Review of antibody Fv variants against the mRNA interferase RelE/StbE

The starting design was a 226-residue antibody Fv that sat on a mostly helical face of the mRNA interferase RelE/StbE from Bacteroidota. All structures were modeled, and the effects on binding were estimated from them without experimental testing.

Target sequence: MKIEFTKKFQKQVVKSADRATKKKLLDIIQQTQQANSLNNIRKLKKLKGYNNTYRIRLGDYRIGIYIQKDTVIFAAFDHRSDIYKYFP

Starting design: VH: QVQLVQSGAEVKKPGASVKVSCKAFGYTFTNYSIHWVRQAPGQGLEWVGWILVDAGDTNYAQKFQGRVTMTRDTSISTAYMELSRLRSDDTAVYYCARSDIFFNTADIWGQGTMVTVSS VL: DIQMTQSPSSVSASVGDRVTIACRASESISNDLNWYQQRPGKAPQLLIYAASKRASGVPSRFSGSGSGTDFTLTINSLQPEDFATYYCQQDNTNHVTFGGGTKLEIK

Modelled complex:
Amino acid sequence: MKIEFTKKFQKQVVKSADRATKKKLLDIIQQTQQANSLNNIRKLKKLKGYNNTYRIRLGDYRIGIYIQKDTVIFAAFDHRSDIYKYFP
Amino acid sequence: QVQLVQSGAEVKKPGASVKVSCKAFGYTFTNYSIHWVRQAPGQGLEWVGWILVDAGDTNYAQKFQGRVTMTRDTSISTAYMELSRLRSDDTAVYYCARSDIFFNTADIWGQGTMVTVSS
Amino acid sequence: DIQMTQSPSSVSASVGDRVTIACRASESISNDLNWYQQRPGKAPQLLIYAASKRASGVPSRFSGSGSGTDFTLTINSLQPEDFATYYCQQDNTNHVTFGGGTKLEIK
């Protein structure tokens, strides 16, 4: 699947993620890029009440994504207690 | 396939500015950062800074603060580095290099642009 | 900024030799250390990332080791094309720094 990042996601990664978390994020992104379908994306959950909106769980963090055809858009990365204040 | 192609050599006088371009091919330009690294004749590699291509955020080495500006035009997949108030010790080959946004590992390098500063 | 010190500054060796190049960081950088090869008149090329992982297309005679402050690049059967200068680079921080380089001259 094709991968895109929003500006917000990129800023959150650069400014907020520790190096261990960055390593895990990169693994998730590579696995998502190699995935043939949504079923191959681990720890994925659709957000109720929103179109094409999902999250991936990473420990206490959440990765907010949109999925449009063959493209996965990484849109937010934050602690589970904070991310849903603004994501989607 | 994946490559960075830089603008041609430049000759400048002290006090002038130079703007070097770096055009990306074969990958999604906005998913990465671009680093600029220079090398004076017979010397080692010196990091100048990086730009997050999509967001536009920059980070410069302290030595270049106030003299360097890094920009990009995402519509033509091109990054730029502008260095002002040039001095003779700015004479170097200037490289652009691609890195992911997670780590500062430069996996693809441009061919280099020679900038000569002489009176 | 984290200072990177390479040794030796140059080394002369024969084809088939085993060569080691050292890199020391002024503070711990975990395994956040990259190695680059620069052939005369060419741009640098990534050899090793994360201290020990070979980049795509890099021959198995190249290996990296170390963590913390002390790192080593090893070439296990020196070939004529390995004549180059080698640089280490830390990526532990957003202020990247390179070692001074080690020039490998082949007899």

Binder residues are marked VH or VL and numbered sequentially along each chain; unmarked residues belong to the target.

In CDR-H3, VH Phe102 lay against a hydrophobic patch formed by the target's Phe5, Val13, Leu25, Leu26 and Ile29, flanked by VH Ile101 and VH Phe103. CDR-H2 followed the helix bearing Lys7, Lys11 and Val14, while CDR-H1 hydrogen-bonded to Gln10 and the backbone of Ile3. The light chain met the basic side chains of Arg19 and Lys23. Each design below was made from, and compared with, the best one up to that point, called the parent sequence.

1. VL Asp32→Tyr replaced a CDR-L1 residue that rested against Arg19 and formed a salt bridge with it. The predicted result was a gain in affinity, and the edit was carried forward. The tyrosine still lay against Arg19, without the salt bridge. New hydrogen bonds joined the VL Thr93 backbone to Arg19 and VL Asn94 to the Val14 backbone, while VL Asn31 lost its bond to Lys23. An aromatic ring can pack well on arginine, which may have outweighed the lost charge pairing.

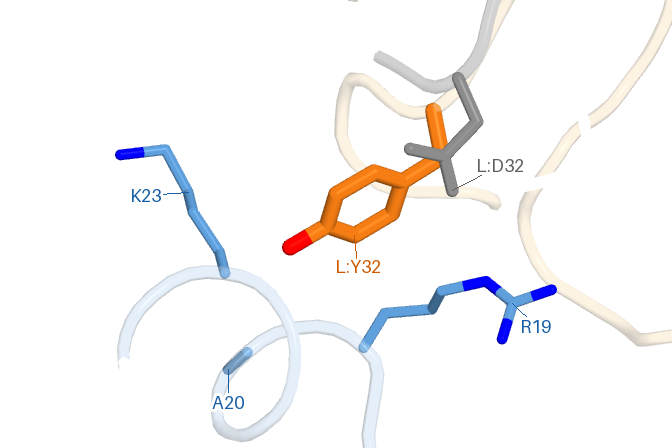
VL Asp32→Tyr, with the old side chain in gray, the new one in orange and target Arg19, Ala20 and Lys23 in blue. In every panel, a dashed line is a polar contact in that particular model; the description keeps to bonds found in a majority of the models.

2. VH Phe103→Asn and VL Tyr32→Trp came together. The phenylalanine had touched Arg19, Lys22, Lys23 and Leu26, and the tyrosine Arg19. Set against the parent sequence, this design was predicted to be a stronger binder, and both edits were kept. VH Asn103 only grazed Arg19, but VL Trp32 spanned Arg19 and Lys23. VH Leu52 reached Lys11, and VH Phe102 and VL Asn94 reached Lys22, while the VL Thr93 bond disappeared. The larger indole may have taken over some of the phenylalanine's packing, though neither edit was tested alone.

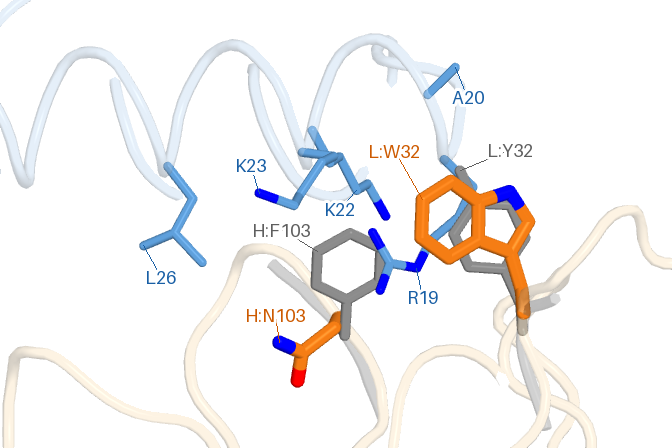
VL Tyr32→Trp and VH Phe103→Asn, with target Arg19, Ala20, Lys22, Lys23 and Leu26.

3. VH Asp57→Trp changed a CDR-H2 residue that lay against Lys11 in a salt bridge. Judged against the parent sequence, the modeled hold on the target was far looser, and the edit was dropped. No reliable pose emerged. Removing the charge and placing a bulky ring beside the helix could both have contributed.

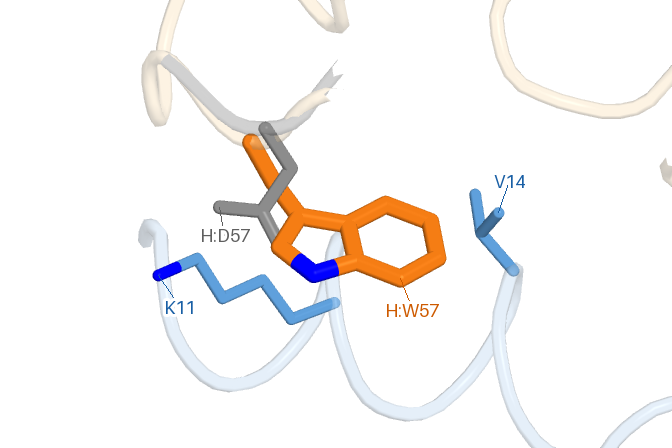
VH Asp57→Trp, with target Lys11 and Val14.

4. VH Leu52→His was paired with VL Asn94→Asp. The CDR-H2 leucine had covered Gln10, Lys11 and Val14, and the CDR-L3 asparagine had hydrogen-bonded to Lys22 and the Val14 backbone. The pair was predicted to be a large setback and was not kept. The complex was too uncertain to read contacts from. A polar imidazole may have been a poor substitute for leucine against Val14, but this design could not separate the edits.

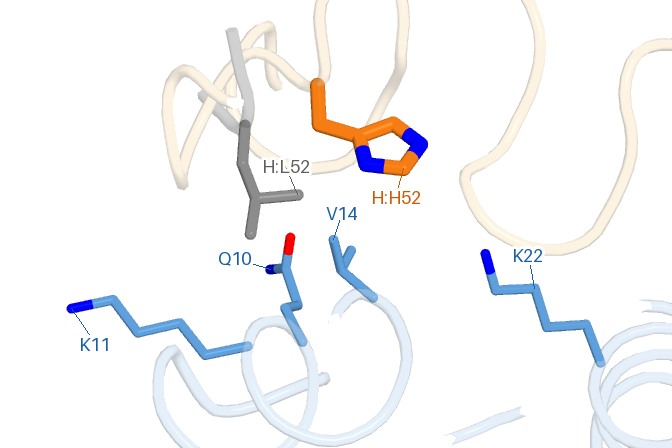
VH Leu52→His, with target Gln10, Lys11, Val14 and Lys22.

5. VH Asp54→Ala and VH Ala55→Tyr altered CDR-H2 neighbors that touched Lys7 and Lys11, respectively. Against the parent sequence, the design lost heavily on computed affinity and was set aside. It could not be placed on the target with confidence. Tyrosine may have been too large for a position so near the helix, or losing an acid among lysines may have mattered.

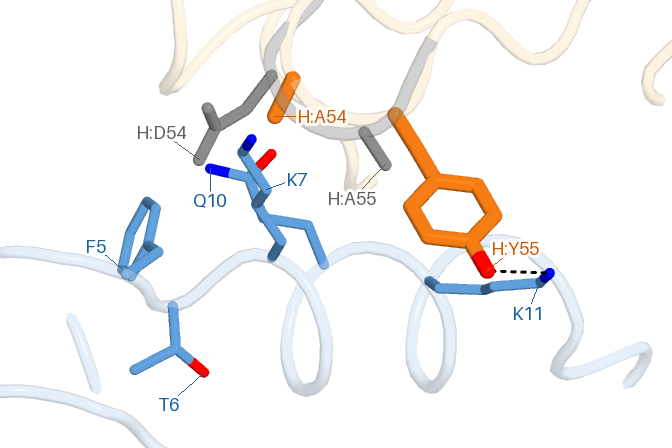
VH Asp54→Ala and VH Ala55→Tyr, with target Phe5, Thr6, Lys7, Gln10 and Lys11.

6. VH Ser33→Leu in CDR-H1 and VH Ala106→Leu in CDR-H3 changed residues with no consistent target contact. Predicted binding improved, and this became the parent sequence. VH Leu33 just brushed Val14, VH Leu106 made no lasting contact, and VL Asn94 lost its bond to Lys22. These contacts did not explain the gain; better packing within the Fv was one possibility.

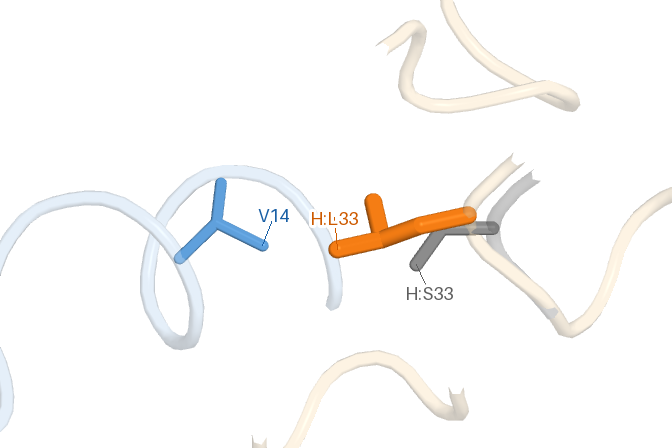
VH Ser33→Leu, with target Val14.

7. VH Ala55→Leu came with VL Asp91→Thr. The alanine had sat against Lys7 and Lys11, while the CDR-L3 aspartate had held Arg19 through a salt bridge and a backbone hydrogen bond. The estimate was a large loss in affinity, so the parent sequence stood. There was no dependable pose to inspect. Crowding at the helix and loss of the arginine's charge partner were both plausible causes.

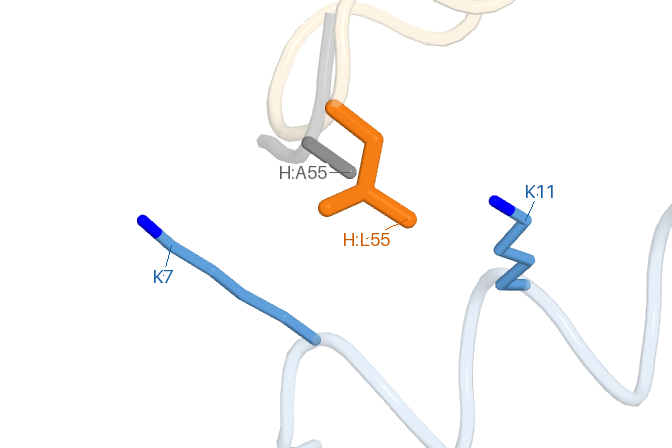
VH Ala55→Leu, with target Lys7 and Lys11.

8. VH Phe102→Tyr was combined with VL Asp91→Lys. The phenylalanine had nestled among Phe5, Phe9, Val13, Leu25, Leu26 and Ile29, and the aspartate had paired with Arg19. Compared with the parent sequence, the design was expected to be a much weaker binder and was discarded. Its placement remained uncertain. A hydroxyl in the hydrophobic patch, a positive charge facing Arg19, or both could have been responsible.

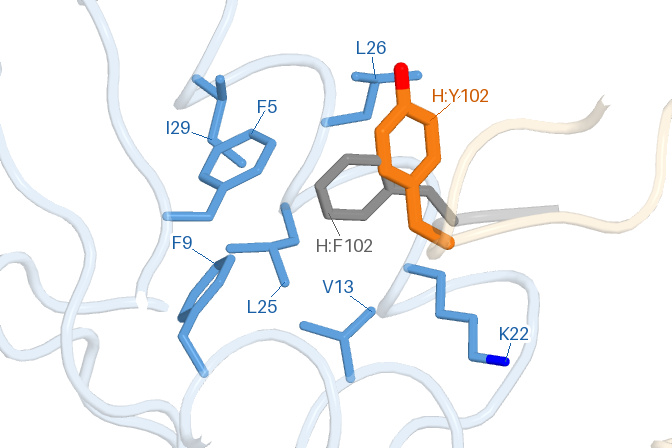
VH Phe102→Tyr laid onto the earlier design's pose, with target Phe5, Phe9, Val13, Lys22, Leu25, Leu26 and Ile29.

9. VH Asp57→Glu and VL Asp91→Phe replaced aspartates, the former by then bridging Lys11 and Lys15 and the latter paired with Arg19. The predicted hold was far looser than that of the parent sequence, and neither edit was kept. VH Glu57 paired with Lys15 but lost Lys11, and VL Phe91 retained only the backbone bond to Arg19. New hydrogen bonds to Arg19 from VH Phe102, VL Thr93 and VL Asn94 apparently did not make up for the missing salt bridges.

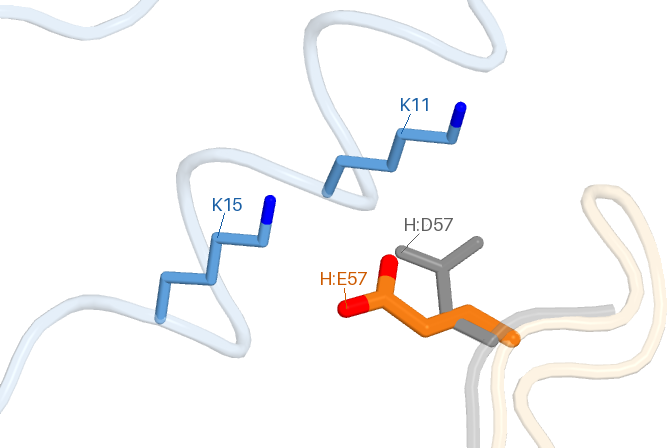
VH Asp57→Glu, with target Lys11 and Lys15.

10. VL Trp32→Glu put an acid in place of the ring lying across Arg19 and Lys23. The edit was a predicted setback, and tryptophan stayed. The glutamate touched both residues and formed salt bridges with them. VL Asn31 bonded to Lys23, and VH Phe102 gained a backbone bond to Arg19 but lost contact with Phe9. As in design 1, a broad ring seemed to suit this position better than an acid, perhaps because exposed salt bridges compete with water.

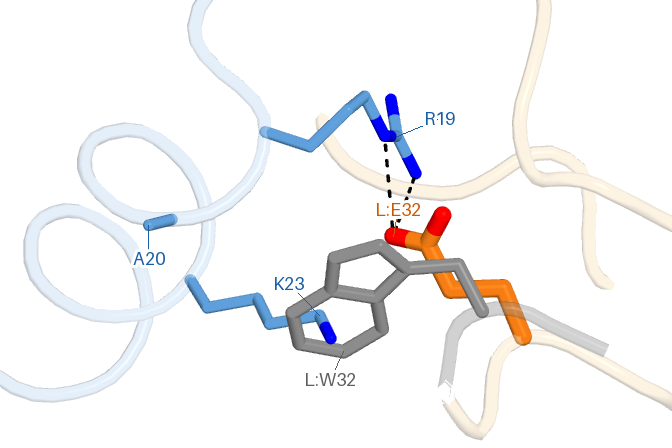
VL Trp32→Glu, with target Arg19, Ala20 and Lys23.

11. VH Leu52→Asn and VH Phe102→Ile changed the leucine over Gln10, Lys11 and Val14 and the ring in the hydrophobic patch. The design lost to the parent sequence by a wide margin on predicted affinity and went no further. Modeling gave no trustworthy arrangement. Both edits reduced nonpolar surface, so poorer packing was a likely cause, though each edit's share was unknown.

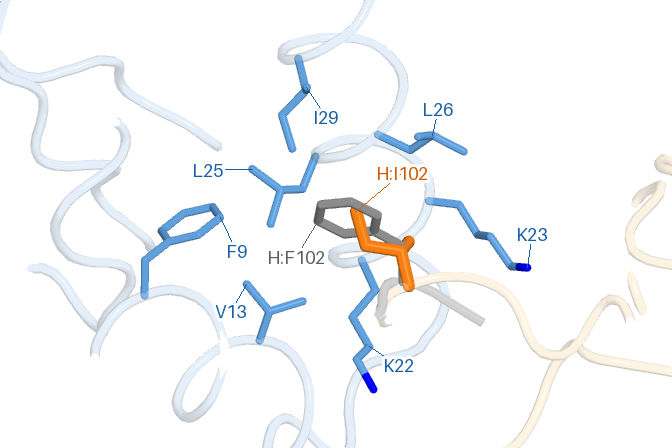
VH Phe102→Ile, with target Phe9, Val13, Lys22, Lys23, Leu25, Leu26 and Ile29.

12. VL Asp91→Tyr changed only the salt-bridge partner of Arg19. Modeled binding was impaired, and aspartate was retained. The tyrosine kept the backbone bond and leaned against Arg19, which also gained a backbone bond from VH Phe102, while VH Asn31 left Phe5. This single edit suggested that, unlike at VL position 32, a ring could not stand in for the charge.

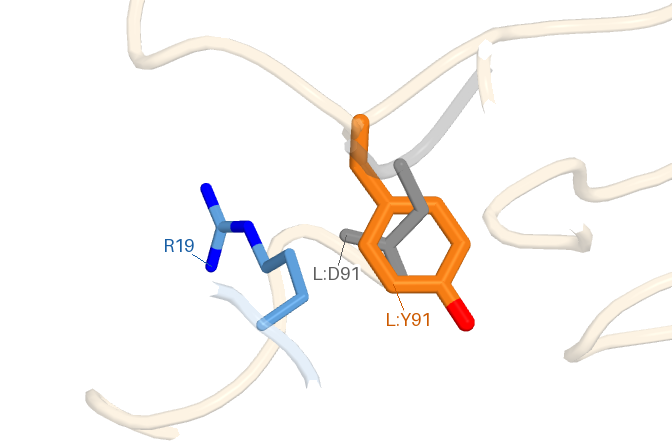
VL Asp91→Tyr, with target Arg19.

13. VL Lys53→Gly accompanied VL Asp91→Glu. The CDR-L2 lysine had no regular target contact, and the aspartate had its salt bridge and backbone bond to Arg19. The computed affinity showed essentially no change, and the parent sequence stayed. The glycine also made no regular contact. The glutamate lost the backbone bond but lay along Arg19 with the salt bridge intact, and VL Asn94 regained Lys22. Preserving the negative charge probably made the substitution tolerable.

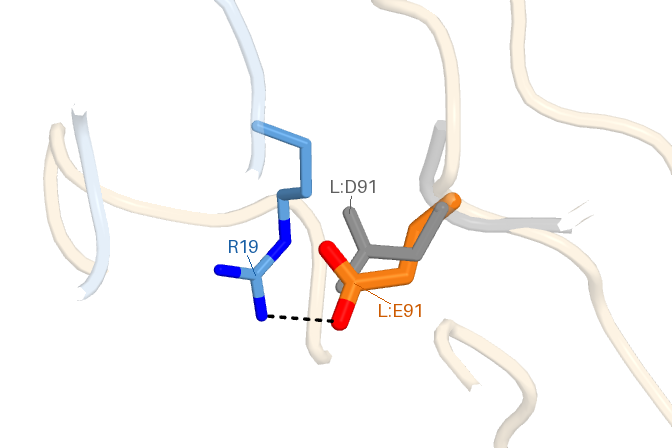
VL Asp91→Glu, with target Arg19.

14. VH Asp54→Glu and VL Asp91→Asn altered the residues that touched Lys7 and paired with Arg19, respectively. Set against the parent sequence, this was predicted to be a far weaker binder and was rejected. VH Glu54 reached Gln10 as well as Lys7, while VL Asn91 kept the backbone bond without the salt bridge. Asparagine is close to aspartate in size, which pointed to the lost charge, although a cost from the VH edit could not be excluded.

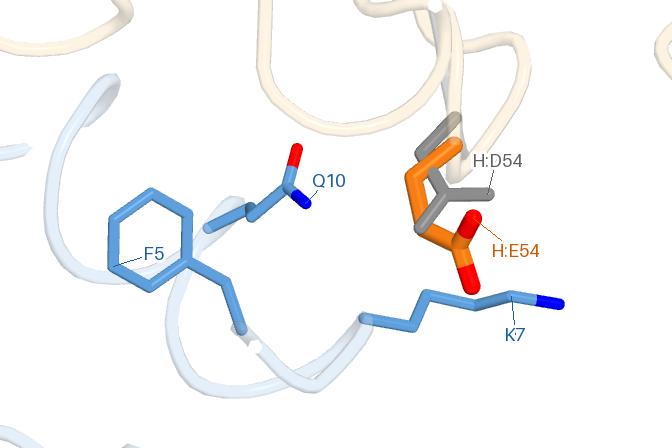
VH Asp54→Glu, with target Phe5, Lys7 and Gln10.

15. VL Asn94→Asp, this time alone, replaced the amide bonded to the Val14 backbone. The modeled hold was neither clearly firmer nor looser, so the parent sequence remained. The aspartate made no persistent target contact, suggesting that the hydrogen bond was worth little. This also made VH Leu52→His the likelier cause of the loss in design 4, though the parent sequence had since changed.

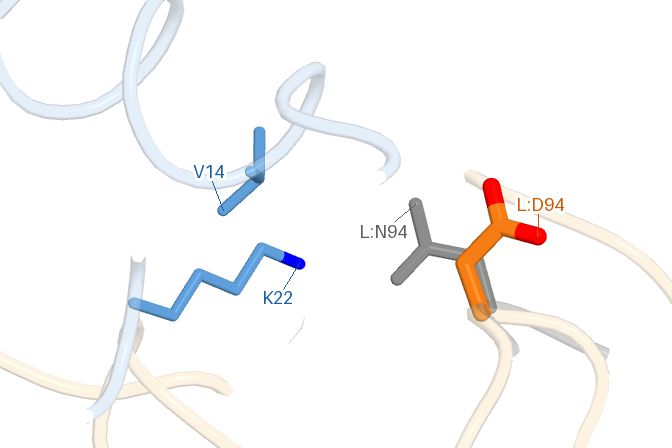
VL Asn94→Asp, with target Val14 and Lys22.

16. VH Asp57→Phe removed the acid bridging Lys11 and Lys15. The prediction was a setback, and the edit was not adopted. The ring settled against Val14 and Lys15, the salt bridges vanished, and VH Phe102 lost Phe9. Together with design 3, this implied that aromatic bulk was a poor trade for charge pairing here.

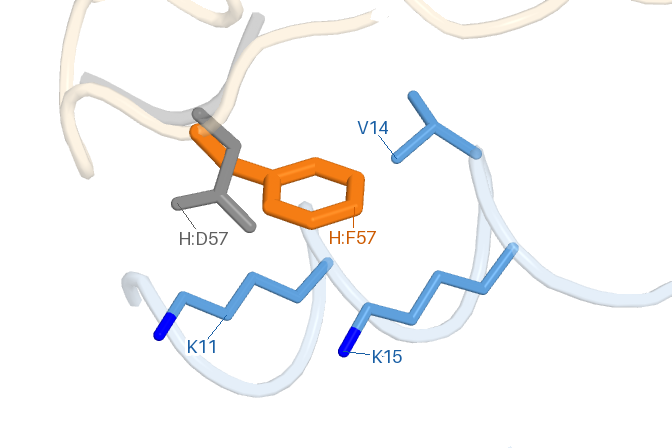
VH Asp57→Phe, with target Lys11, Val14 and Lys15.

17. VH Asp100→Leu changed a CDR-H3 residue that only skimmed Leu26. Binding was predicted to improve, and the edit was kept. The leucine packed against Leu26, and VL Asn94 recovered its hydrogen bond to Lys22. A nonpolar side chain probably extended the hydrophobic contact while sparing the cost of stripping water from a carboxylate.

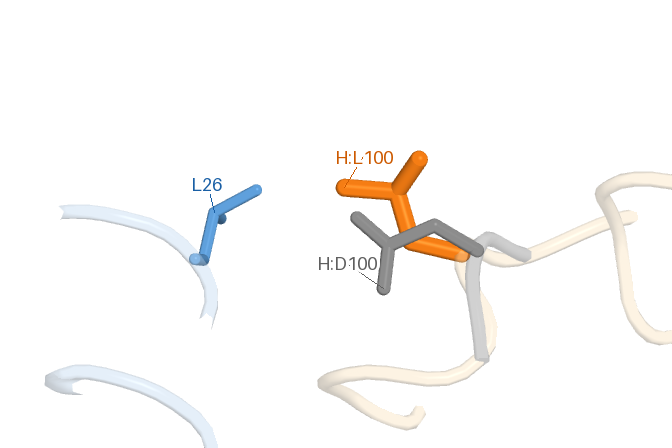
VH Asp100→Leu, with target Leu26.

Design 17 was the best of the series, with a confidently modeled interface and far better predicted binding than the start. It differed from the start by VH Ser33→Leu, VH Asp100→Leu, VH Phe103→Asn, VH Ala106→Leu and VL Asp32→Trp.

Final design: VH: QVQLVQSGAEVKKPGASVKVSCKAFGYTFTNYLIHWVRQAPGQGLEWVGWILVDAGDTNYAQKFQGRVTMTRDTSISTAYMELSRLRSDDTAVYYCARSLIFNNTLDIWGQGTMVTVSS VL: DIQMTQSPSSVSASVGDRVTIACRASESISNWLNWYQQRPGKAPQLLIYAASKRASGVPSRFSGSGSGTDFTLTINSLQPEDFATYYCQQDNTNHVTFGGGTKLEIK

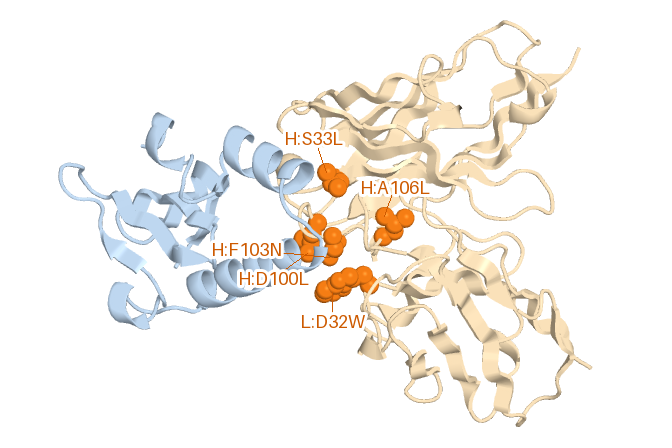
The whole final complex, with the target in pale blue, the binder in pale orange and side chains that differ from the start as orange spheres.

The predictions favored nonpolar CDR-H3 side chains on the target's hydrophobic patch: VH Phe102 at its center, VH Ile101 beside Val13 and VH Leu100 on Leu26. Along the helix from Lys7 to Val14, the best design kept VH Trp50 and VH Leu52 against Val14, VH Asp54 at Lys7 and a small VH Ala55. Every replacement at VH positions 52, 54, 55 and 102 fared badly, but always alongside another edit, so those preferences remained tentative.

The target's basic residues called for different partners at different positions. The predictions favored an acid at VL position 91 facing Arg19, with glutamate apparently tolerated, and aspartate at VH position 57 facing Lys11. At VL position 32 they favored an aromatic ring against Arg19 and Lys23, even over an acid that formed salt bridges. The changes to avoid were neutral or positive residues at VL position 91, rings at VH position 57 and acids at VL position 32, and, less certainly, bulk at VH position 55 or more polar or smaller side chains at VH positions 52 and 102.